The target is pyridoxamine 5'-phosphate oxidase from Ferrimicrobium.

Target sequence: MENSEIIKAVSSSRHGLLATITRNGAVHTVLVNPFWEDSHNAIAVFSRRKSQKVTNLLARTAATLTLIDGSKYFAMIGDATVVDDPAVVTDCFAAFAGKYNRVPAQADDRVVIFVTVERTLGVPF

Starting nanobody, numbered sequentially along the chain: QLQLVESGGGLVQAGGSMRLSCAASRNFKHLWVGWHRQAPGKQRELVAKIVGQGIDYADSVKGRFTISRDNTKNTVYLQMNSLKVEDTAVYYCAALDLATLEEYWGQGTQVTVSS

Here is the predicted structure of the unmutated complex.
Amino acid sequence: MENSEIIKAVSSSRHGLLATITRNGAVHTVLVNPFWEDSHNAIAVFSRRKSQKVTNLLARTAATLTLIDGSKYFAMIGDATVVDDPAVVTDCFAAFAGKYNRVPAQADDRVVIFVTVERTLGVPF
Amino acid sequence: QLQLVESGGGLVQAGGSMRLSCAASRNFKHLWVGWHRQAPGKQRELVAKIVGQGIDYADSVKGRFTISRDNTKNTVYLQMNSLKVEDTAVYYCAALDLATLEEYWGQGTQVTVSS
Repeated sequence: MENSEIIKAVSSSRHGLLATITRNGAVHTVLVNPFWEDSHNAIAVFSRRKSQKVTNLLARTAATLTLIDGSKYFAMIGDATVVDDPAVVTDCFAAFAGKYNRVPAQADDRVVIFVTVERTLGVPF
Repeated sequence: QLQLVESGGGLVQAGGSMRLSCAASRNFKHLWVGWHRQAPGKQRELVAKIVGQGIDYADSVKGRFTISRDNTKNTVYLQMNSLKVEDTAVYYCAALDLATLEEYWGQGTQVTVSS
């Protein structure tokens, strides 16, 4: 469970599934574009401020990011923090562009979700 | 404003190597940086680009050219190995600022590969 294994898995995968907890205690899972952000030493996900995953995380920080590649999976279980500071969001643009080979869509309601990993399931790939 | 200054160009024999440098007047934190080239009578083409951990090359230079970055010197490099006469061109450094979407270009440096 070293950071290098997490970084490799997140950097080599295209998409992930982010699970968060609704106010009623249900599991909400959506497709996200995760990337590793060196300057914050964290997994990052861009989102819109009013999305359901952001609403969930503002109330409960528990989060799981799951990566899938064919029959393999790697789940990273921990917490997530929502940050809407424009300077922090902008700091993440280069890492996103490097992984996805495109400019992040411009939006005035963009936030970044930072996921911290406390434990893992499956095998990193 | 961002200024980009290319250096390292000149004359080299085919099969030789050369390293170009692109020095920026400020850090590359939010910059998508690329090398382009334009041979006489031809359109400008992208050669290599770097942003974050991402690097990409034109097919014509893969395996021969390497782009790299030194953030402590605000400099991006293009190492050109196994040079061919068709690599003769003016090489331009360009950057896209991801925060503002403004584009910046250097003045260019001539690379001439002799047979």

Every structure and every effect on binding described here comes from computation, and none has been measured in an experiment.

## Round 1: Position 52

We begin in the binder's CDR2 with Gly52 to Leu, and the variant is a far poorer predicted binder than the starting design. The glycine only grazes target Ala94, and with leucine there, the nanobody can no longer be placed reliably. The loop may lack room for a side chain, or it may need glycine's backbone freedom.

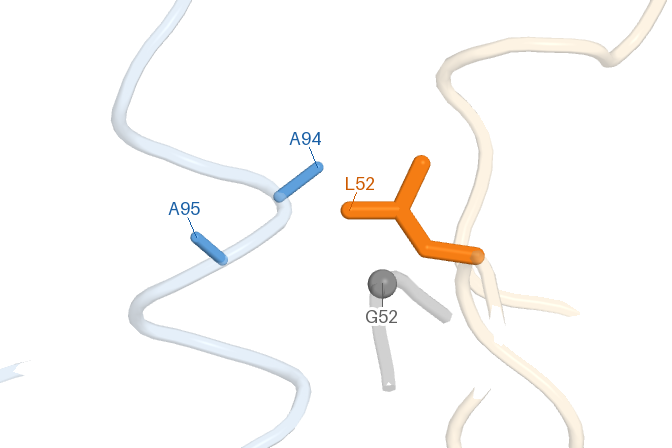
Gly52 to Leu beside target Ala94 and Ala95, with the old residue in gray, the new one in orange and the target's residues in blue. In every panel, a dashed line is a polar contact in that particular model; some don't hold up in repeat predictions, and the text doesn't count them.

## Round 2: Position 101

Back on the starting design, we take Leu101 to Glu in CDR3. The predicted effect is strongly negative. The leucine rests against target Gln106, whereas the glutamate variant has no dependable pose. One possibility is that this patch cannot repay the cost of taking a negative charge out of water.

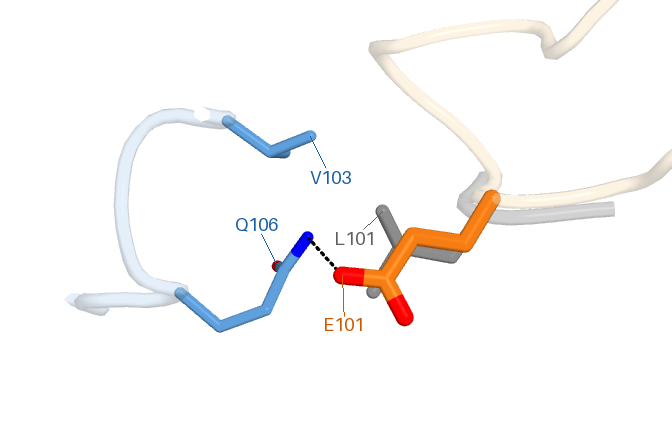
Leu101 to Glu, with target Val103 and Gln106.

## Round 3: Position 54

Gly54 to Ala, in CDR2, gives a poorer predicted binder. Where glycine just brushes target Gly98, alanine packs against it. Binder Leu98 also gains contact with target Ala97, and binder Leu101 with target Val103. These added contacts do not explain the loss, and they remind us that touching more of the target need not help.

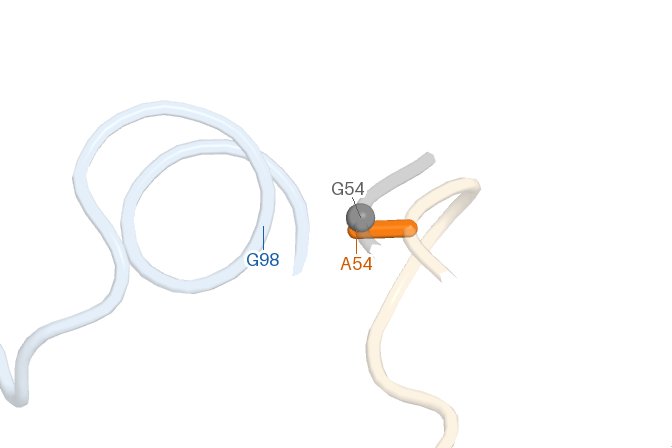
Gly54 to Ala next to target Gly98.

## Round 4: Position 98

Next comes Leu98 to Phe in CDR3, with a large negative predicted effect. The leucine sits among target Phe93, Ala94 and Val103, a nonpolar patch where a helix meets a loop. Phenylalanine is nonpolar too, yet no convincing complex emerges, which suggests that its larger, flat ring fits poorly.

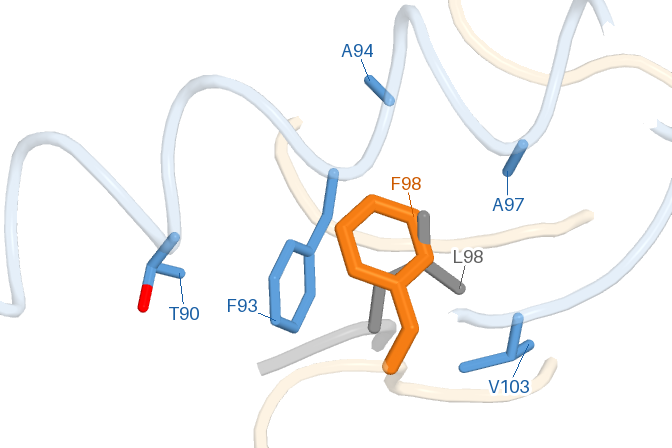
Leu98 to Phe among target Thr90, Phe93, Ala94, Ala97 and Val103.

## Round 5: Position 49

With Lys49 to Asn in CDR2, the predicted effect is about neutral. The lysine makes a hydrogen bond to target Asn101, which the shorter asparagine hardly reaches. That bond seems to contribute little, perhaps because water can serve either partner nearly as well. The starting design remains the running best.

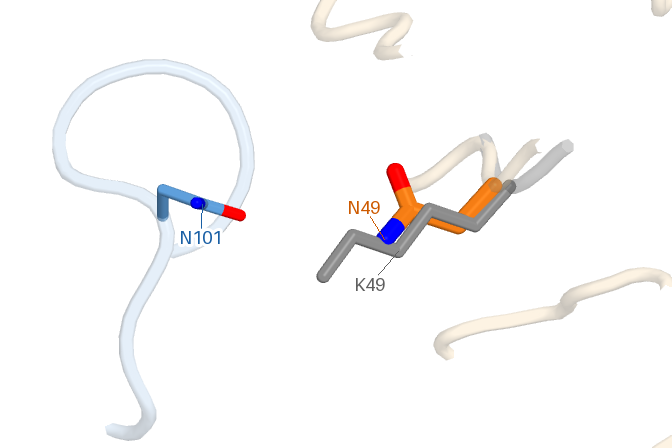
Lys49 to Asn beside target Asn101.

## Round 6: Position 51

Staying in CDR2, Val51 to Trp makes a much poorer predicted binder. Valine lies against Ala94 and Ala97 on the target helix, and the tryptophan variant finds no reliable placement. Small alanines let a partner approach closely, so there may be little space for a large ring system.

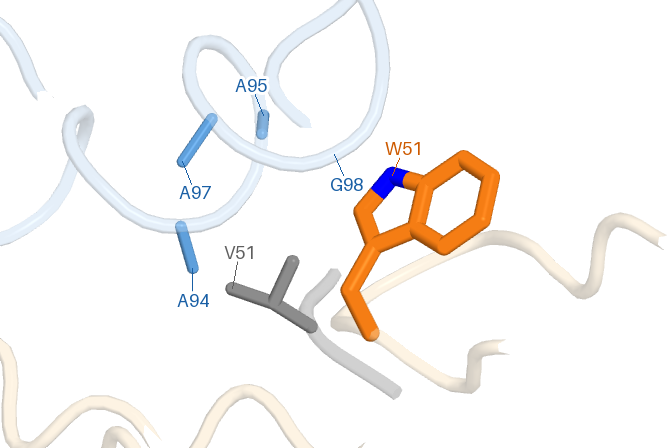
Val51 to Trp, with target Ala94, Ala95, Ala97 and Gly98.

## Round 7: Position 56

Now consider Asp56 to Arg, also in CDR2. This variant is a better predicted binder. The aspartate scarcely meets target Asn101, while arginine packs against it and hydrogen bonds to the backbone of target Gly98 and Lys99. Elsewhere, binder Leu98 loses its contact with target Ala94.

Why might arginine suit this spot? The target helix ends here, and the last turn of a helix typically leaves carbonyl oxygens free. A long, positively charged hydrogen bond donor is a plausible match for them. We carry Arg56 forward in the new running best.

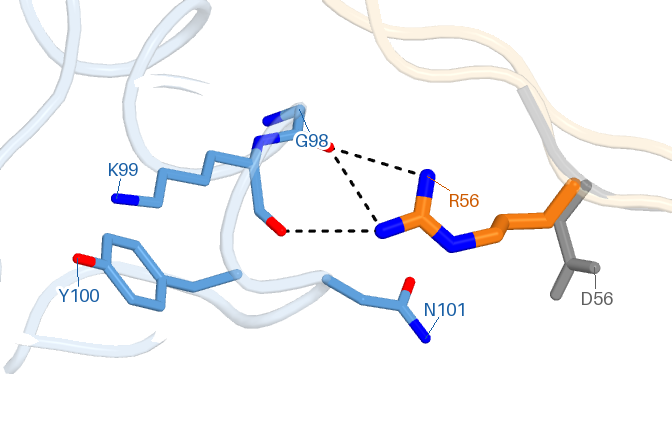
Asp56 to Arg, with target Gly98, Lys99, Tyr100 and Asn101.

## Round 8: Position 32

On that background we try Trp32 to Tyr in CDR1, and the predicted effect is strongly negative. Tryptophan spreads across target Ala97, Asn101, Arg102 and Val103, but tyrosine holds no consistent contact with the target. Binder Leu98 regains target Ala94, which does not make up the difference. The smaller ring apparently cannot bridge the helix and the loop as the indole does.

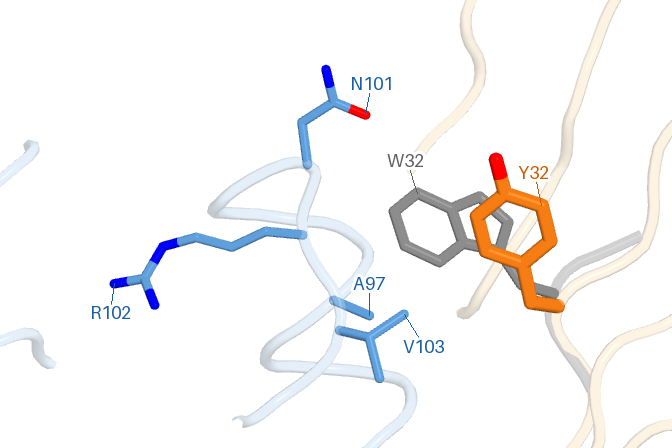
Trp32 to Tyr near target Ala97, Asn101, Arg102 and Val103.

## Round 9: Position 98

Leu98 to Ser yields a far poorer predicted binder. In the running best, this leucine touches target Phe93 and Val103, and with serine the binding mode becomes uncertain. A small polar side chain probably leaves that greasy surface uncovered, so shrinking the residue this way appears no more suitable than enlarging it to phenylalanine.

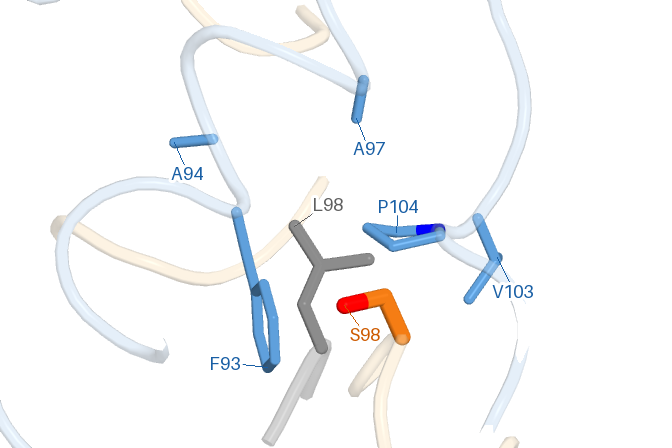
Leu98 to Ser, laid onto the earlier design's pose, with target Phe93, Ala94, Ala97, Val103 and Pro104.

## Round 10: Position 101

For Leu101 to His, the predicted effect is positive. Leucine leans only on target Gln106, whereas histidine packs against target Val103, Ala105 and Gln106 and hydrogen bonds to the backbone of Pro104. Other parts of CDR3 engage as well: binder Leu96 meets target Val103, binder Leu98 recovers target Ala94, and the backbone of binder Thr100 forms a hydrogen bond with target Gln106.

Histidine offers both a flat face and a hydrogen bond donor, and the glutamate side chain we saw earlier offers neither. That combination may be what suits this target loop. His101 joins Arg56 in the running best.

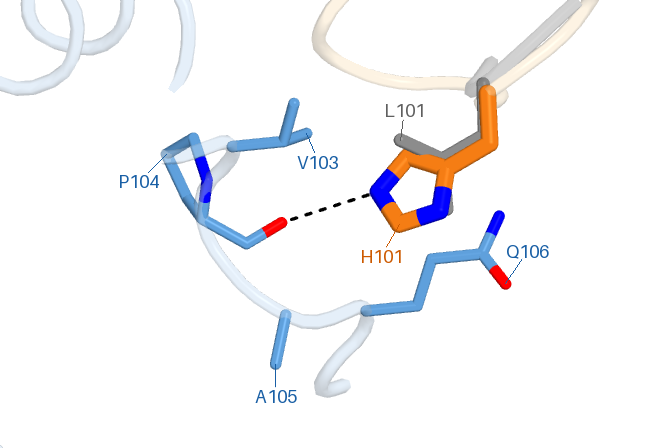
Leu101 to His along target Val103, Pro104, Ala105 and Gln106.

## Round 11: Position 98

Leu98 to Phe returns, now alongside Arg56 and His101, and the result is a much poorer predicted binder. The leucine here nestles among target Phe93, Ala94, Ala97 and Val103, while phenylalanine again leaves no trustworthy pose. Seeing this on two backgrounds strengthens the inference that the patch selects for shape as well as hydrophobicity.

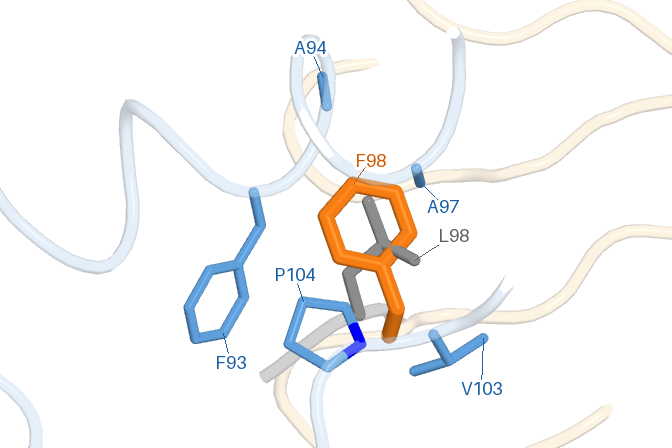
Leu98 to Phe, with target Phe93, Ala94, Ala97, Val103 and Pro104.

## Round 12: Position 51

What about Val51 to Leu? The predicted effect is large and negative. Valine's packing against target Ala94 and Ala97 gives way to a complex that cannot be modelled with confidence. Leucine adds just one carbon and moves the branch point outward, so the fit against this helix seems very tight.

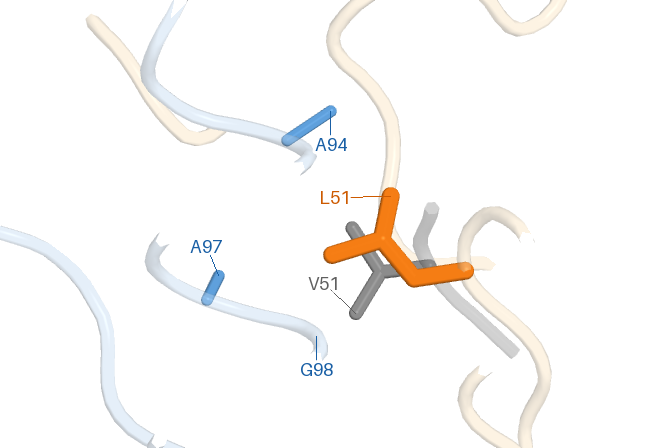
Val51 to Leu beside target Ala94, Ala97 and Gly98.

## Round 13: Position 32

The substitution Trp32 to Ile produces a far poorer predicted binder. Without the indole lying over target Ala97, Asn101, Arg102 and Val103, the nanobody has no well-defined placement. Isoleucine is hydrophobic but compact and branched, and it probably cannot cover so broad a surface.

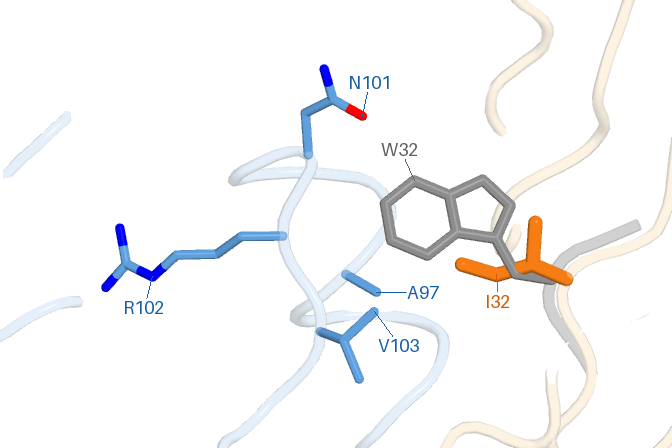
Trp32 to Ile, with target Ala97, Asn101, Arg102 and Val103.

## Round 14: Position 96

In CDR3, Leu96 to Pro has a strongly negative predicted effect. The leucine contacts target Val103, and the proline variant lacks a credible pose. Proline restricts the backbone and removes an amide hydrogen, so besides giving up leucine's packing it may distort the loop that presents binder Leu98 and His101.

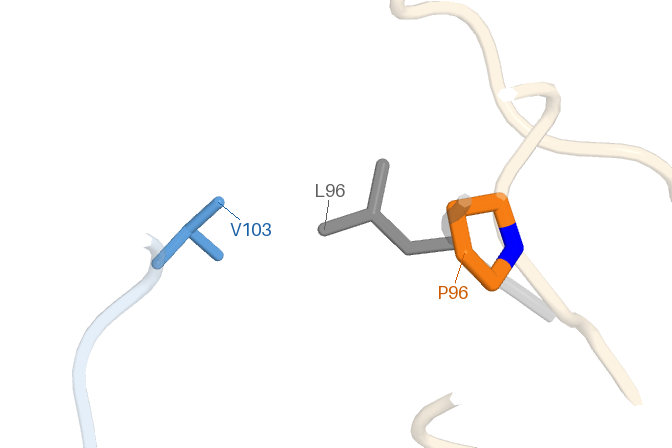
Leu96 to Pro, laid onto the earlier design's pose, beside target Val103.

## Round 15: Position 32

We revisit Trp32 to Tyr, this time with His101 in the binder, and get a poorer predicted binder than the running best. Tyrosine keeps contact with target Val103 but gives up Ala97, Asn101 and Arg102. The penalty is milder than in round 8, possibly because the more engaged CDR3 steadies the complex. Even so, tyrosine covers only part of tryptophan's footprint.

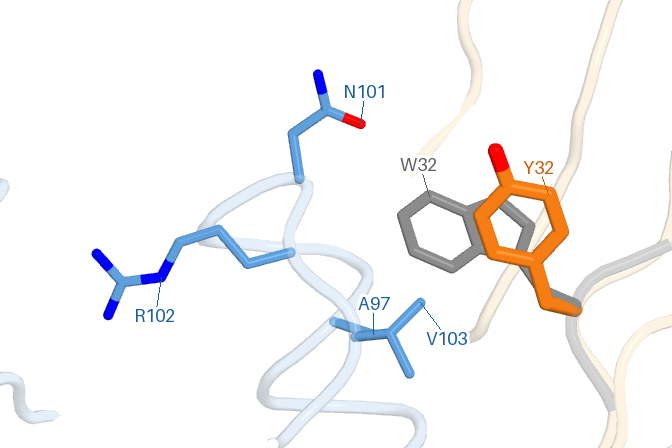
Trp32 to Tyr, shown with target Ala97, Asn101, Arg102 and Val103.

## Round 16: Position 51

With Val51 to Phe, the predicted effect is strongly negative. Valine fits against target Ala94 and Ala97, whereas the phenylalanine variant cannot be positioned with any certainty. Tryptophan, leucine and phenylalanine are all bigger than valine and all fare badly, so crowding is the simplest interpretation.

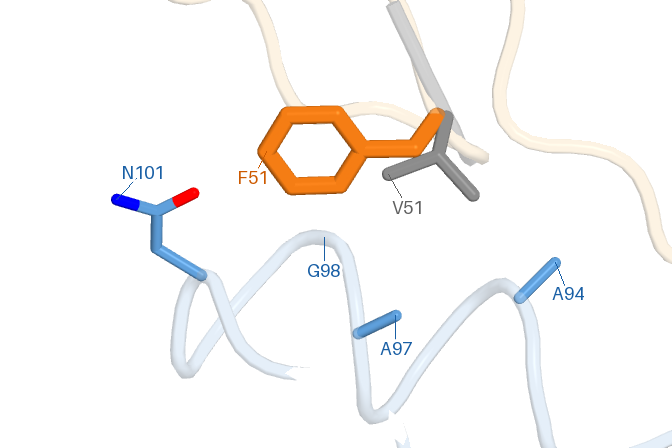
Val51 to Phe near target Ala94, Ala97, Gly98 and Asn101.

## What the predictions favor

The best design overall carries Asp56 to Arg and Leu101 to His. It is a better predicted binder than the starting nanobody, and its interface is modelled with confidence.

Final sequence: QLQLVESGGGLVQAGGSMRLSCAASRNFKHLWVGWHRQAPGKQRELVAKIVGQGIRYADSVKGRFTISRDNTKNTVYLQMNSLKVEDTAVYYCAALDLATHEEYWGQGTQVTVSS

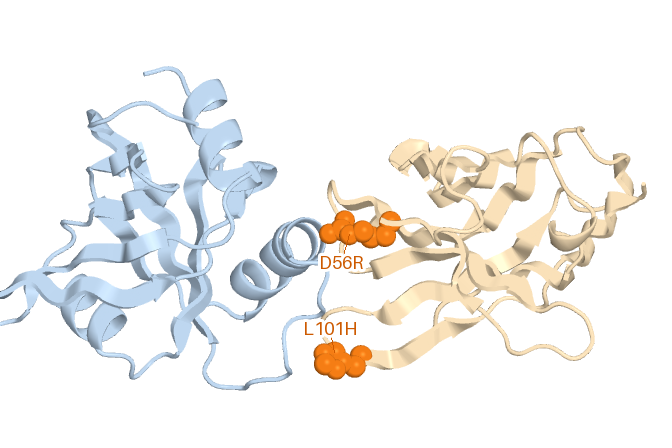
The whole final complex, with the target in pale blue, the binder in pale orange and the substituted side chains, Arg56 and His101, as orange spheres.

So what does this target want from a binder? The predictions favor a closely fitted nonpolar center over target Phe93, Ala94, Ala97 and Val103. On the binder, that means a broad tryptophan ring at position 32, a compact valine at 51 and a medium-sized, aliphatic leucine at 98, with Leu96 alongside.

Around that center, they favor side chains that can both pack and donate hydrogen bonds to the target's backbone. Binder Arg56 does this at the end of the helix, bonding to target Gly98, and binder His101 does it in the loop, bonding to target Pro104. Binder Lys29 and His30 keep a salt bridge and a hydrogen bond, respectively, to target Asp91, although no round tests their importance. The hydrogen bond from binder Lys49 looks dispensable.

As for what to avoid in the binder, the predictions argue against extra bulk at 51, tyrosine or isoleucine at 32, phenylalanine or serine at 98, proline at 96 and glutamate at 101. They also prefer glycine at 52 and 54 to the replacements tried. In short, they favor preserving the shape of the center and reaching for the target's exposed backbone at the edges.